Student: The target is a haloacid dehalogenase from Actinopolyspora, with this sequence: MRTALSALVTDYGGVLDDHGTEQPGARAPLLVRLGELRERGVATALLSNGNSVPPEVADAGVLDVMVLSAEVGTSKPDPAIYHLTAEFLGVSPRNCVFVDDVARNVSAAVRTGMVGVLHRDVASTLDELAVLFE

The starting design is a 69-residue minibinder: MSEEEEEYELKRKEKEIRKLIVSLILKSDYAGFENREPNTYIVVDPKTGKELRIRFEVGPKTKIEIEVL

Computed backbone of the complex, before any changes:
């Protein structure tokens, strides 16, 4: 049976940098959740169409894989970058959850077999991740 | 039961139903899904691109509806 979700792939912009209602100076809630899931054995990846990894993410120790479109020569929503990300994580797309605030990027992930989550706000994304991983 | 307790219980039931639906999708041959609307999942057959809509309503009787799109 292949029902276990074992990886979380996420965008940075508009997702990991979304503080919701947290006070200034607190870590972004989704960055905290990413680290918690990783400690539980969930494989974690950043998948960004940007050129660099923000220091707050790179130094947080919460990512197993970082995929930047500029480094790999393809970008969201091209199916190739989702497959490449799953390959770097060592998992099937079917075992991945993908979180992004851009609907077409989420739809593209779904068509490769990933579970898509469209990020609208921190509370709803945390609730969906709880359903998926708990 | 207070309004706060009823609201909490409704959300708990909704979460349980969502977990059940997700587990059924994951055990199926369908791949990938997204929750674009409240209480609604769209799932895709990766071989054909055929989509299903799964909707549910929590109430005195919980109802689940599956529609081929």
């Amino acid at each position: 049976m292949r029902t276990a979700l074992s990886a979380l792939v996420t965008d940075y912009g508009g997702v990991l940098d979304d503080h919701g209602t947290e006070q200034p100076g607190a870590r972004a809630p989704l960055l905290v959740r990413l680290g918690e899931l990783r400690e539980r054995g969930v494989a974690t990846a950043l998948l960004s169409n940007g050129n660099s990894v923000p220091p707050e993410v790179a130094d947080a120790g919460v990512l197993d894989v970082m995929v930047l479109s500029a480094e790999v020569g393809t970008s969201k929503p091209d199916p190739a970058i989702y497959h490449l990300t799953a390959e770097f994580l060592g998992v099937s797309p079917r075992n991945c959850v993908f979180v992004d605030d851009v609907a077409r990027n989420v739809s593209a992930a779904v068509r490769t077999g990933m579970v898509g989550v469209l990020h609208r706000d921190v509370a709803s994304t945390l609730d969906e991740l709880a359903v998926l991983f708990e | 039961m207070s309004e706060e307790e009823e609201e909490y219980e409704l959300k708990r039931k909704e979460k349980e139903i969502r977990k059940l639906i997700v587990s059924l999708i994951l055990k199926s041959d369908y791949a990938g899904f997204e929750n674009r609307e409240p209480n609604t999942y769209i799932v895709v057959d990766p071989k054909t691109g055929k989509e299903l809509r799964i909707r549910f309503e929590v109430g005195p009787k919980t109802k689940i509806e599956i529609e081929v799109l």

How does it sit?

Tutor: Every structure and binding effect discussed here is a computed prediction, not a measurement. The binder's first helix lays Lys15, Arg18 and Lys19 against target Val131, and Arg18 forms salt bridges with target Asp127 and Glu128. Its first strand pairs with a target strand, binder Phe33 hydrogen-bonding to the backbone of Gly116 while resting on Val115 and Leu132. This design is our initial reference.

Student: Would Ala31→Ser with Phe33→Glu be a gain or a loss for predicted binding?

Tutor: A large predicted loss. Binder Ala31 touches target Gly113 in the reference, but the edited binder cannot be placed reliably. Putting a charge against Val115 and Leu132 is a plausible cause, though the two edits cannot be separated.

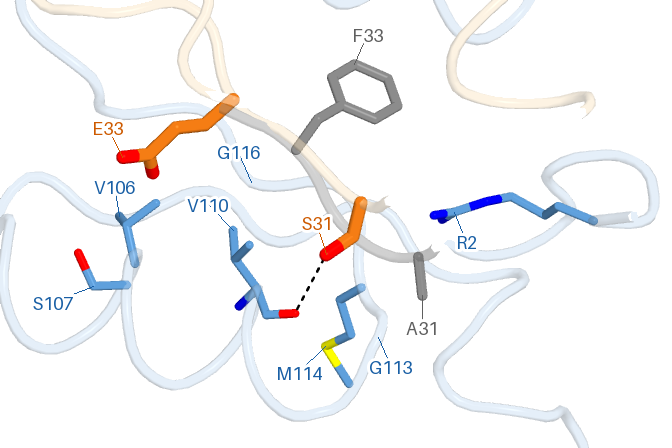
Ala31→Ser and Phe33→Glu near target Val106, Val110 and Gly116, with old side chains gray, new ones orange and target residues blue. In every panel, a dashed line is a polar contact in that particular model; the discussion ignores those that don't recur across predictions.

Student: Is the design with Arg18→His and Lys19→Leu predicted to bind less well than the reference?

Tutor: Yes, weaker binding is predicted, again with no dependable placement. Both original residues lean on target Val131. Histidine is shorter than arginine and mostly uncharged, so it may forfeit the salt bridges, but either edit could be responsible.

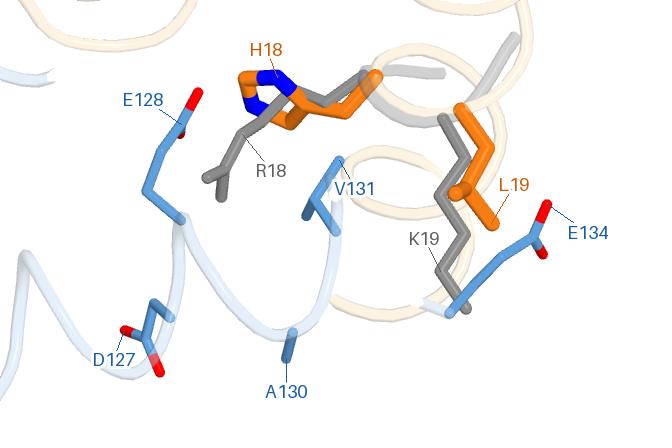
Arg18→His and Lys19→Leu beside target Asp127, Glu128 and Val131.

Student: Could Lys15→Phe with Leu26→Phe boost predicted binding?

Tutor: Yes, a boost is predicted, and this design becomes the reference. Binder Phe15 covers target Ala130 as well as Val131, while Phe26 adds target Arg2 to the existing Leu5 contact. Broad rings probably bury more nonpolar surface, though the credit belongs to the pair.

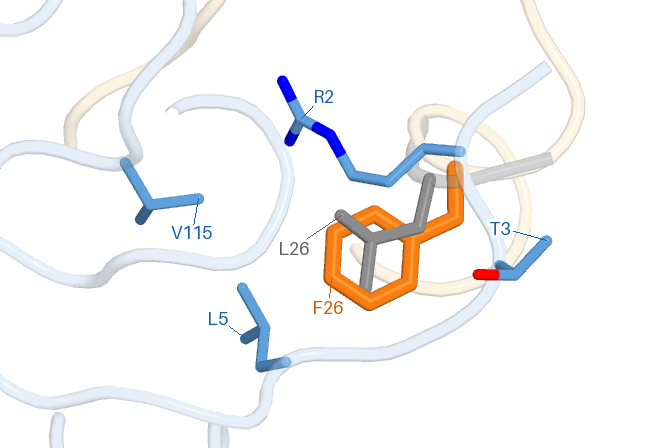
Leu26→Phe among target Arg2, Thr3, Leu5 and Val115.

Student: If the reference acquires Gly32→Pro, which way does computed binding move?

Tutor: It is predicted to stay about level, so the reference stands. Proline settles against target Val110 and Gly113, which glycine only grazes. Other contacts come and go, including the loss of binder Arg18's hold on target Val131, and the changes seem to cancel.

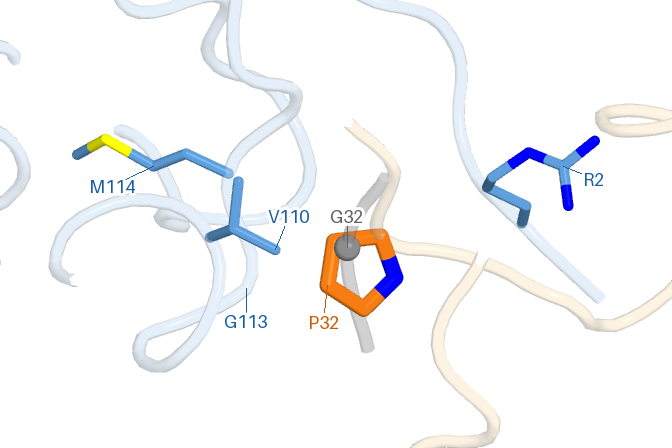
Gly32→Pro near target Val110, Gly113 and Met114.

Student: Is Glu34→Leu a favorable edit?

Tutor: Yes, the prediction is favorable, and we carry it forward. Glutamate lies on target Val106, Val110 and Gly116. Leucine instead nestles among Val115, Val117, Glu128 and Leu132, with backbone hydrogen bonds to Gly116 and Leu118. The strand pairing shifts: binder Phe33 moves over to target Val106, Ser107 and Val110, and Gly32 pairs with Gly116. Both nonpolar patches now have a hydrophobic partner, which probably explains the gain.

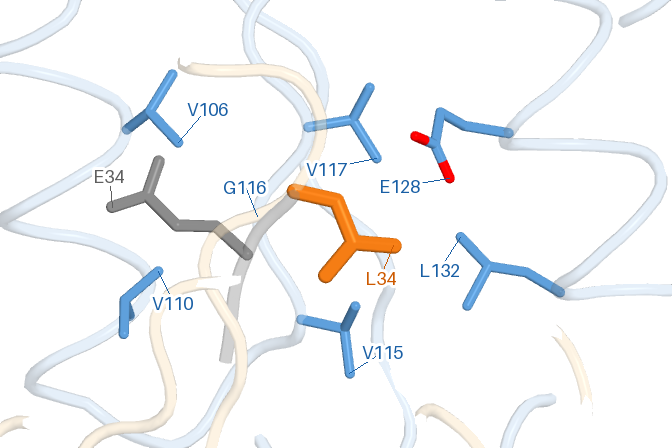
Glu34→Leu with target Val106, Val110, Val115, Val117 and Leu132.

Student: Is Phe33→Glu alone expected to enhance or reduce affinity?

Tutor: It is expected to reduce it. Of the ring's contacts with target Val106, Ser107 and Val110, glutamate keeps only Val106. A carboxylate prefers water and is presumably a poor cover for these valines.

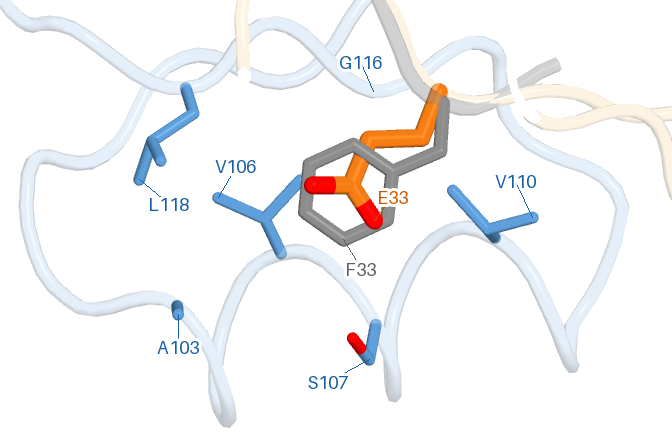
Phe33→Glu facing target Val106, Ser107 and Val110.

Student: Would Gly32→Trp be a gain or a loss?

Tutor: A large loss in the prediction. Tryptophan keeps the backbone bond to target Gly116 and reaches Val115, but binder Leu34 loses Val115 and Val117. The bulky ring appears to crowd out its neighbor.

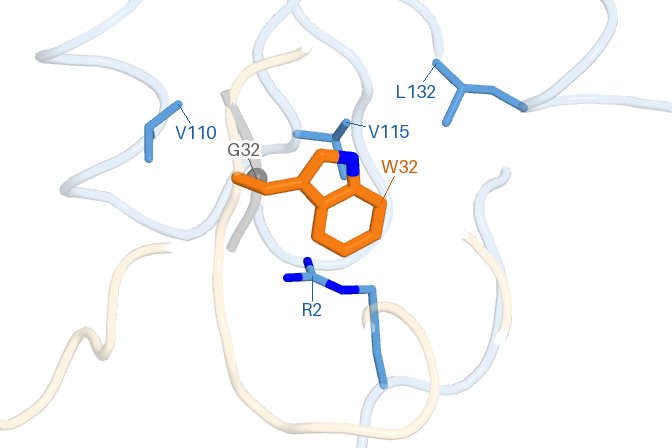
Gly32→Trp near target Arg2, Val115 and Leu132.

Student: Would the Phe33→Tyr design be expected to bind less well than the reference?

Tutor: Yes, much less well by prediction. Tyrosine merely brushes target Val110 and no longer rests on Val106 or Ser107, while binder Asn35 loses hydrogen bonds to target Leu118 and Arg120. There may be no room or partner for the added hydroxyl.

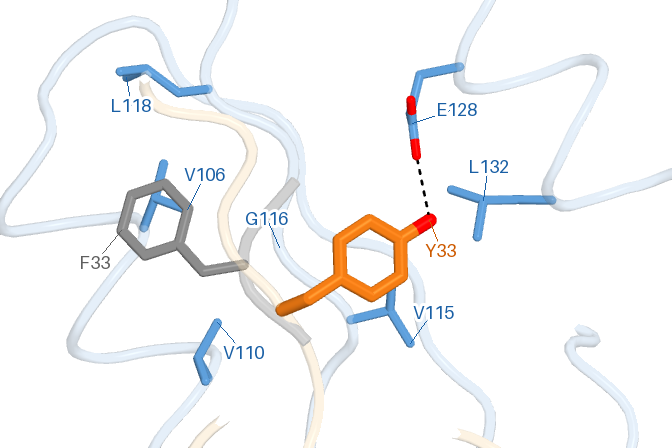
Phe33→Tyr with target Val106, Val110 and Gly116.

Student: Could Glu37→Tyr strengthen modelled binding?

Tutor: No, it is predicted to weaken it. Either residue in this binder loop only skims target Arg120, so the local contacts explain little. Nearby, binder Leu34 loses target Val115 and Leu132, suggesting that the strand is disturbed.

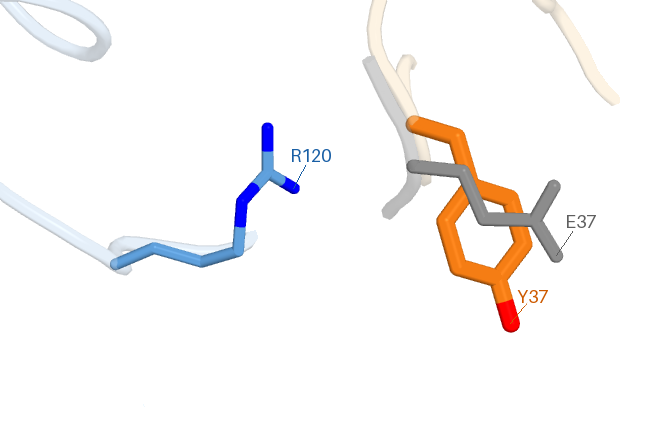
Glu37→Tyr beside target Arg120.

Student: Which direction would Asn35→Asp take computed binding?

Tutor: Steeply downward, according to the prediction. Binder Asn35, just past the strand, hydrogen-bonds to target Arg120, Ser124 and the Leu118 backbone, and lies against Glu128. Aspartate retains only its own backbone's bond to Arg120. Its side chain cannot donate a hydrogen bond as the amide does, and its charge may be repelled by Glu128.

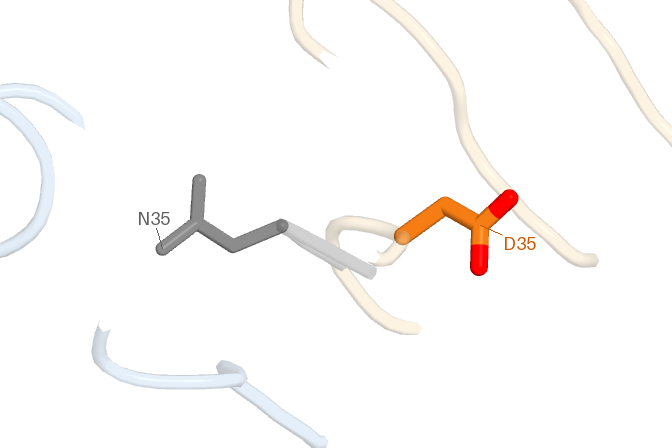
Asn35→Asp, with the old binder laid onto the new pose and no target residue close enough to be drawn.

Student: Is Arg18→His with Phe26→His favorable?

Tutor: No, it is predicted to be strongly unfavorable. Binder His18 still touches target Val131 but lacks the salt bridge to Glu128. His26 leaves target Arg2 for Ala4, Leu5 and Arg94. Both designs with His18 fare poorly, which hints that the salt bridge matters, but neither isolates that edit.

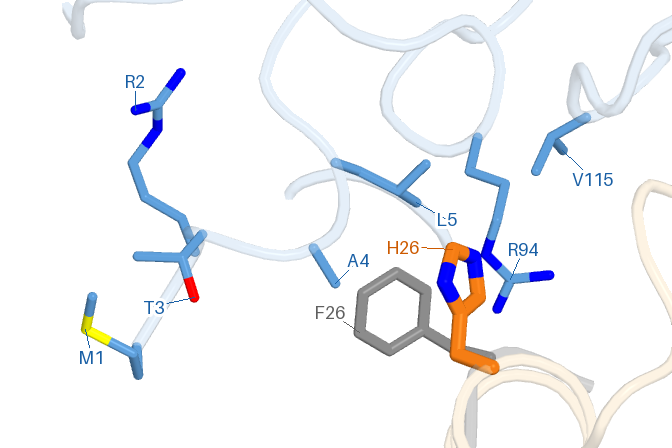
Phe26→His among target Arg2, Ala4, Leu5 and Arg94.

Student: Is Gly32→Trp with Phe33→Gln expected to enhance affinity or reduce it?

Tutor: A large reduction is expected. Tryptophan lies on target Val115 and Leu132, and binder Leu34 again loses Val115. Glutamine keeps only Val106 of phenylalanine's partners. Tryptophan alone already brings a large predicted loss, so glutamine's share is unclear.

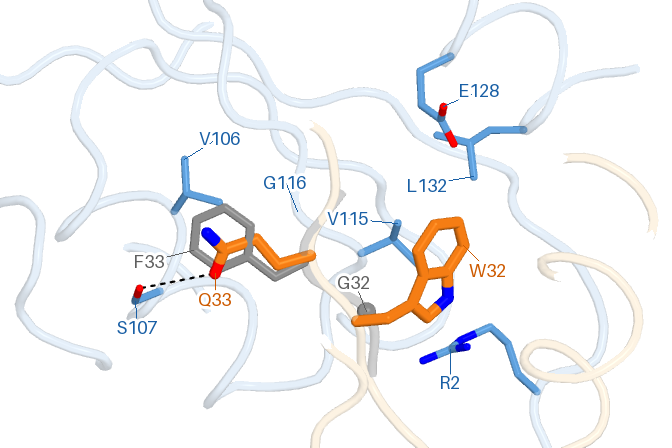
Gly32→Trp and Phe33→Gln near target Val106, Val115 and Leu132.

Student: Is Phe26→Tyr with Asn35→Glu a gain or a loss?

Tutor: A large predicted loss, with no trustworthy arrangement to inspect. The edits alter the ring lying on target Arg2 and replace the amide that bonds to Leu118, Arg120 and Ser124. Another acid near target Glu128 is suspect, but tyrosine may contribute too.

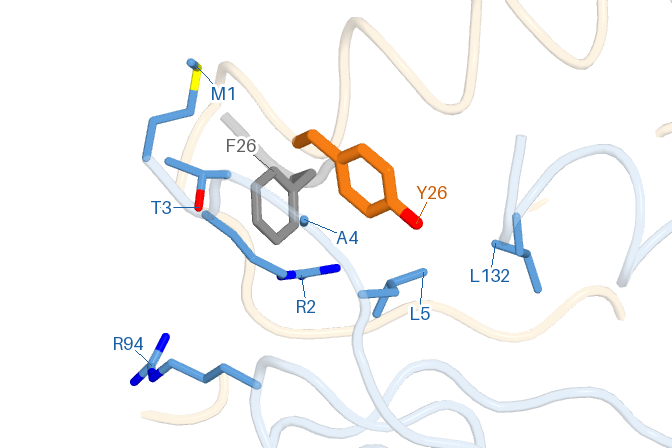
Phe26→Tyr near target Met1, Arg2 and Leu5.

Student: Is the Phe15→Asn design predicted to bind less well than the reference?

Tutor: Yes, far weaker binding is predicted. The ring covers target Ala130 and Val131, whereas small, polar asparagine hardly reaches Asp127 and Val131. Binder Lys19 also loses its hydrogen bonds to the target backbone. This single edit supports a real role for Phe15 in holding the helix down.

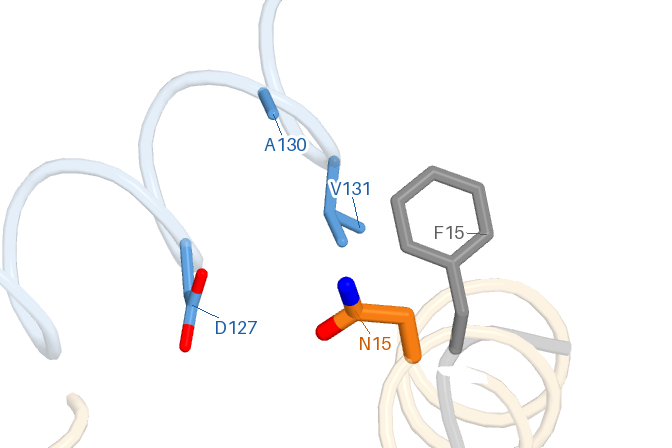
Phe15→Asn beside target Asp127, Ala130 and Val131.

Student: Could Pro46→Thr boost predicted binding?

Tutor: No, the prediction is a decline. Proline in this binder loop scarcely meets target Arg111, and threonine scarcely meets Arg94, Val110 and Gly113. Yet binder Phe33 slips back to target Val115, Gly116 and Leu132, as in the starting design. Proline's rigidity may indirectly support the newer strand pairing.

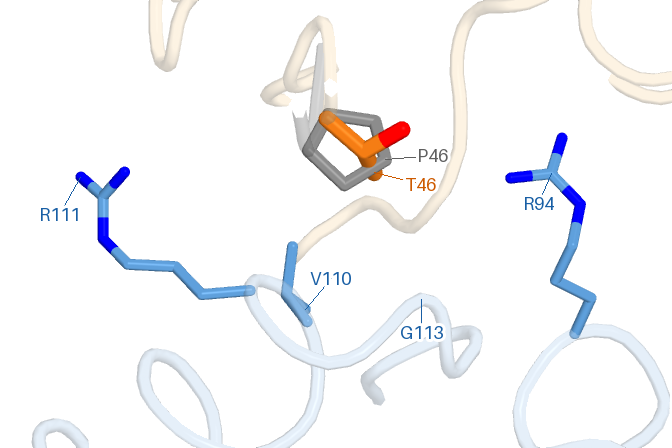
Pro46→Thr near target Arg94, Val110, Arg111 and Gly113.

Student: Where would modelled binding go with Asn35→Ala?

Tutor: Downward in the prediction, though less steeply than with aspartate. The hydrogen bonds to target Leu118, Arg120 and Ser124 disappear, as does binder Leu34's backbone bond to Leu118. Removing the amide seems costly, and substituting a negative charge costlier still.

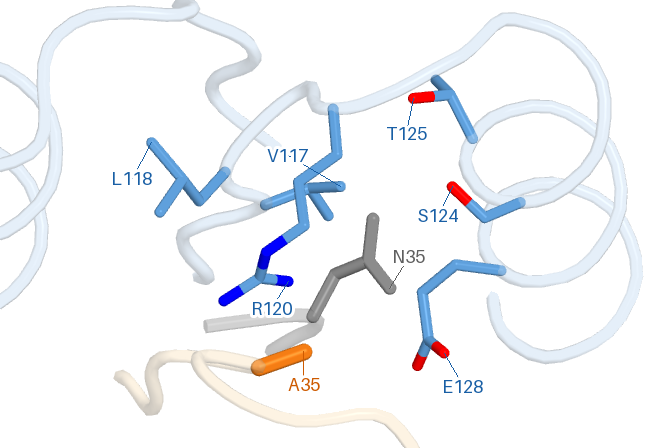
Asn35→Ala with target Leu118, Arg120, Ser124 and Glu128.

Student: Is Gly32→Pro favorable on the present reference?

Tutor: Yes, it is predicted to be favorable, and this becomes the reference. Proline keeps the backbone bond to target Gly116 and adds contact with Val115, while binder Phe26 gains a backbone bond to target Arg2. Before Leu34 shifts the strand, the same edit faces Val110 and Gly113 and is neutral. Here its compact ring seems to fit where tryptophan crowds, and it may also stiffen the strand.

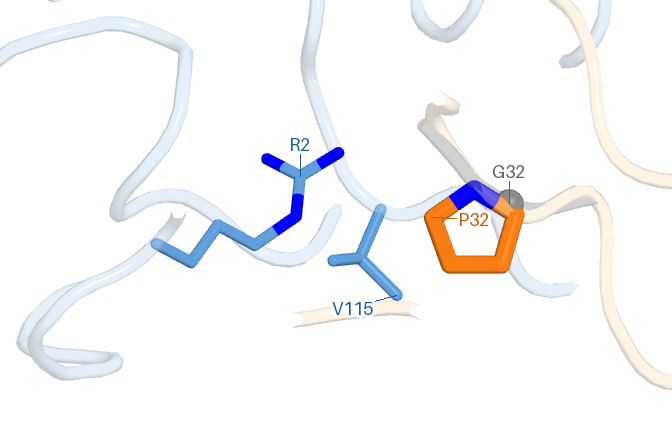
Gly32→Pro beside target Arg2 and Val115.

Student: Is Leu34→Arg expected to enhance or reduce affinity?

Tutor: It is expected to reduce it greatly. Arginine abandons the pocket of target Val115, Val117 and Leu132, loses both backbone bonds, and lies on Val106, Val110 and Gly116, just as glutamate does at the start. A charge of either sign here appears to favor the old strand pairing.

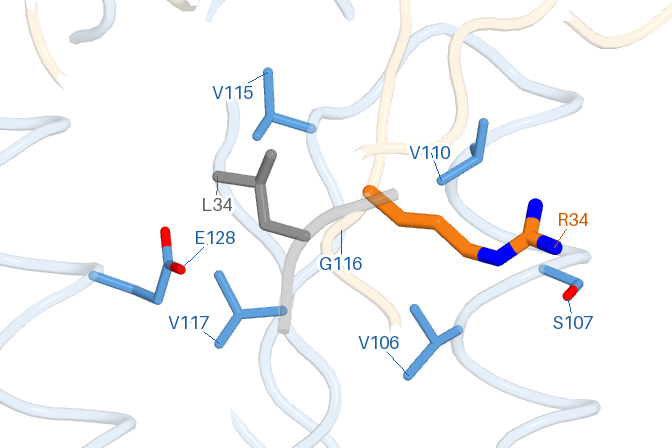
Leu34→Arg with target Val106, Val110, Val115 and Val117.

Student: Which design is best overall?

Tutor: The one carrying Lys15→Phe, Leu26→Phe, Gly32→Pro and Glu34→Leu. It is predicted to bind far better than the start, with a confidently modelled interface.

Its sequence is: MSEEEEEYELKRKEFEIRKLIVSLIFKSDYAPFLNREPNTYIVVDPKTGKELRIRFEVGPKTKIEIEVL

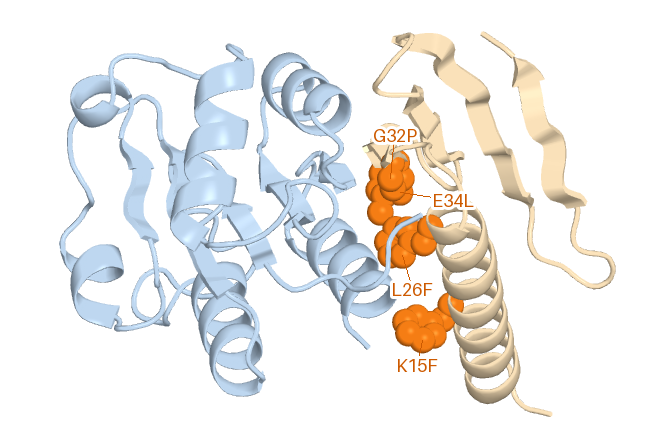
The whole final complex, with the target pale blue, the binder pale orange and the side chains that differ from the start as orange spheres.

Student: So what does this target want from a binder?

Tutor: The predictions favor a strand paired with target Gly116 and Leu118, with nonpolar side chains on both faces. That means compact Pro32 against target Val115, Phe33 on Val106 and Val110, and Leu34 among Val115, Val117 and Leu132. Just beyond, Asn35 supplies a neutral amide for hydrogen bonds to target Leu118, Arg120 and Ser124.

On the binder's helix, they favor a hydrophobic ring at 15 over target Ala130 and Val131. They also favor keeping Arg18 for target Glu128 and Phe26 by Arg2 and Leu5, though those two positions change only in paired edits.

They disfavor great bulk at binder position 32, a charge or added hydroxyl at 33, a charge at 34, and an acid or loss of the amide at 35. Even the loop residues Glu37 and Pro46, which have little direct contact, are best kept, since replacing either appears to unsettle the strand.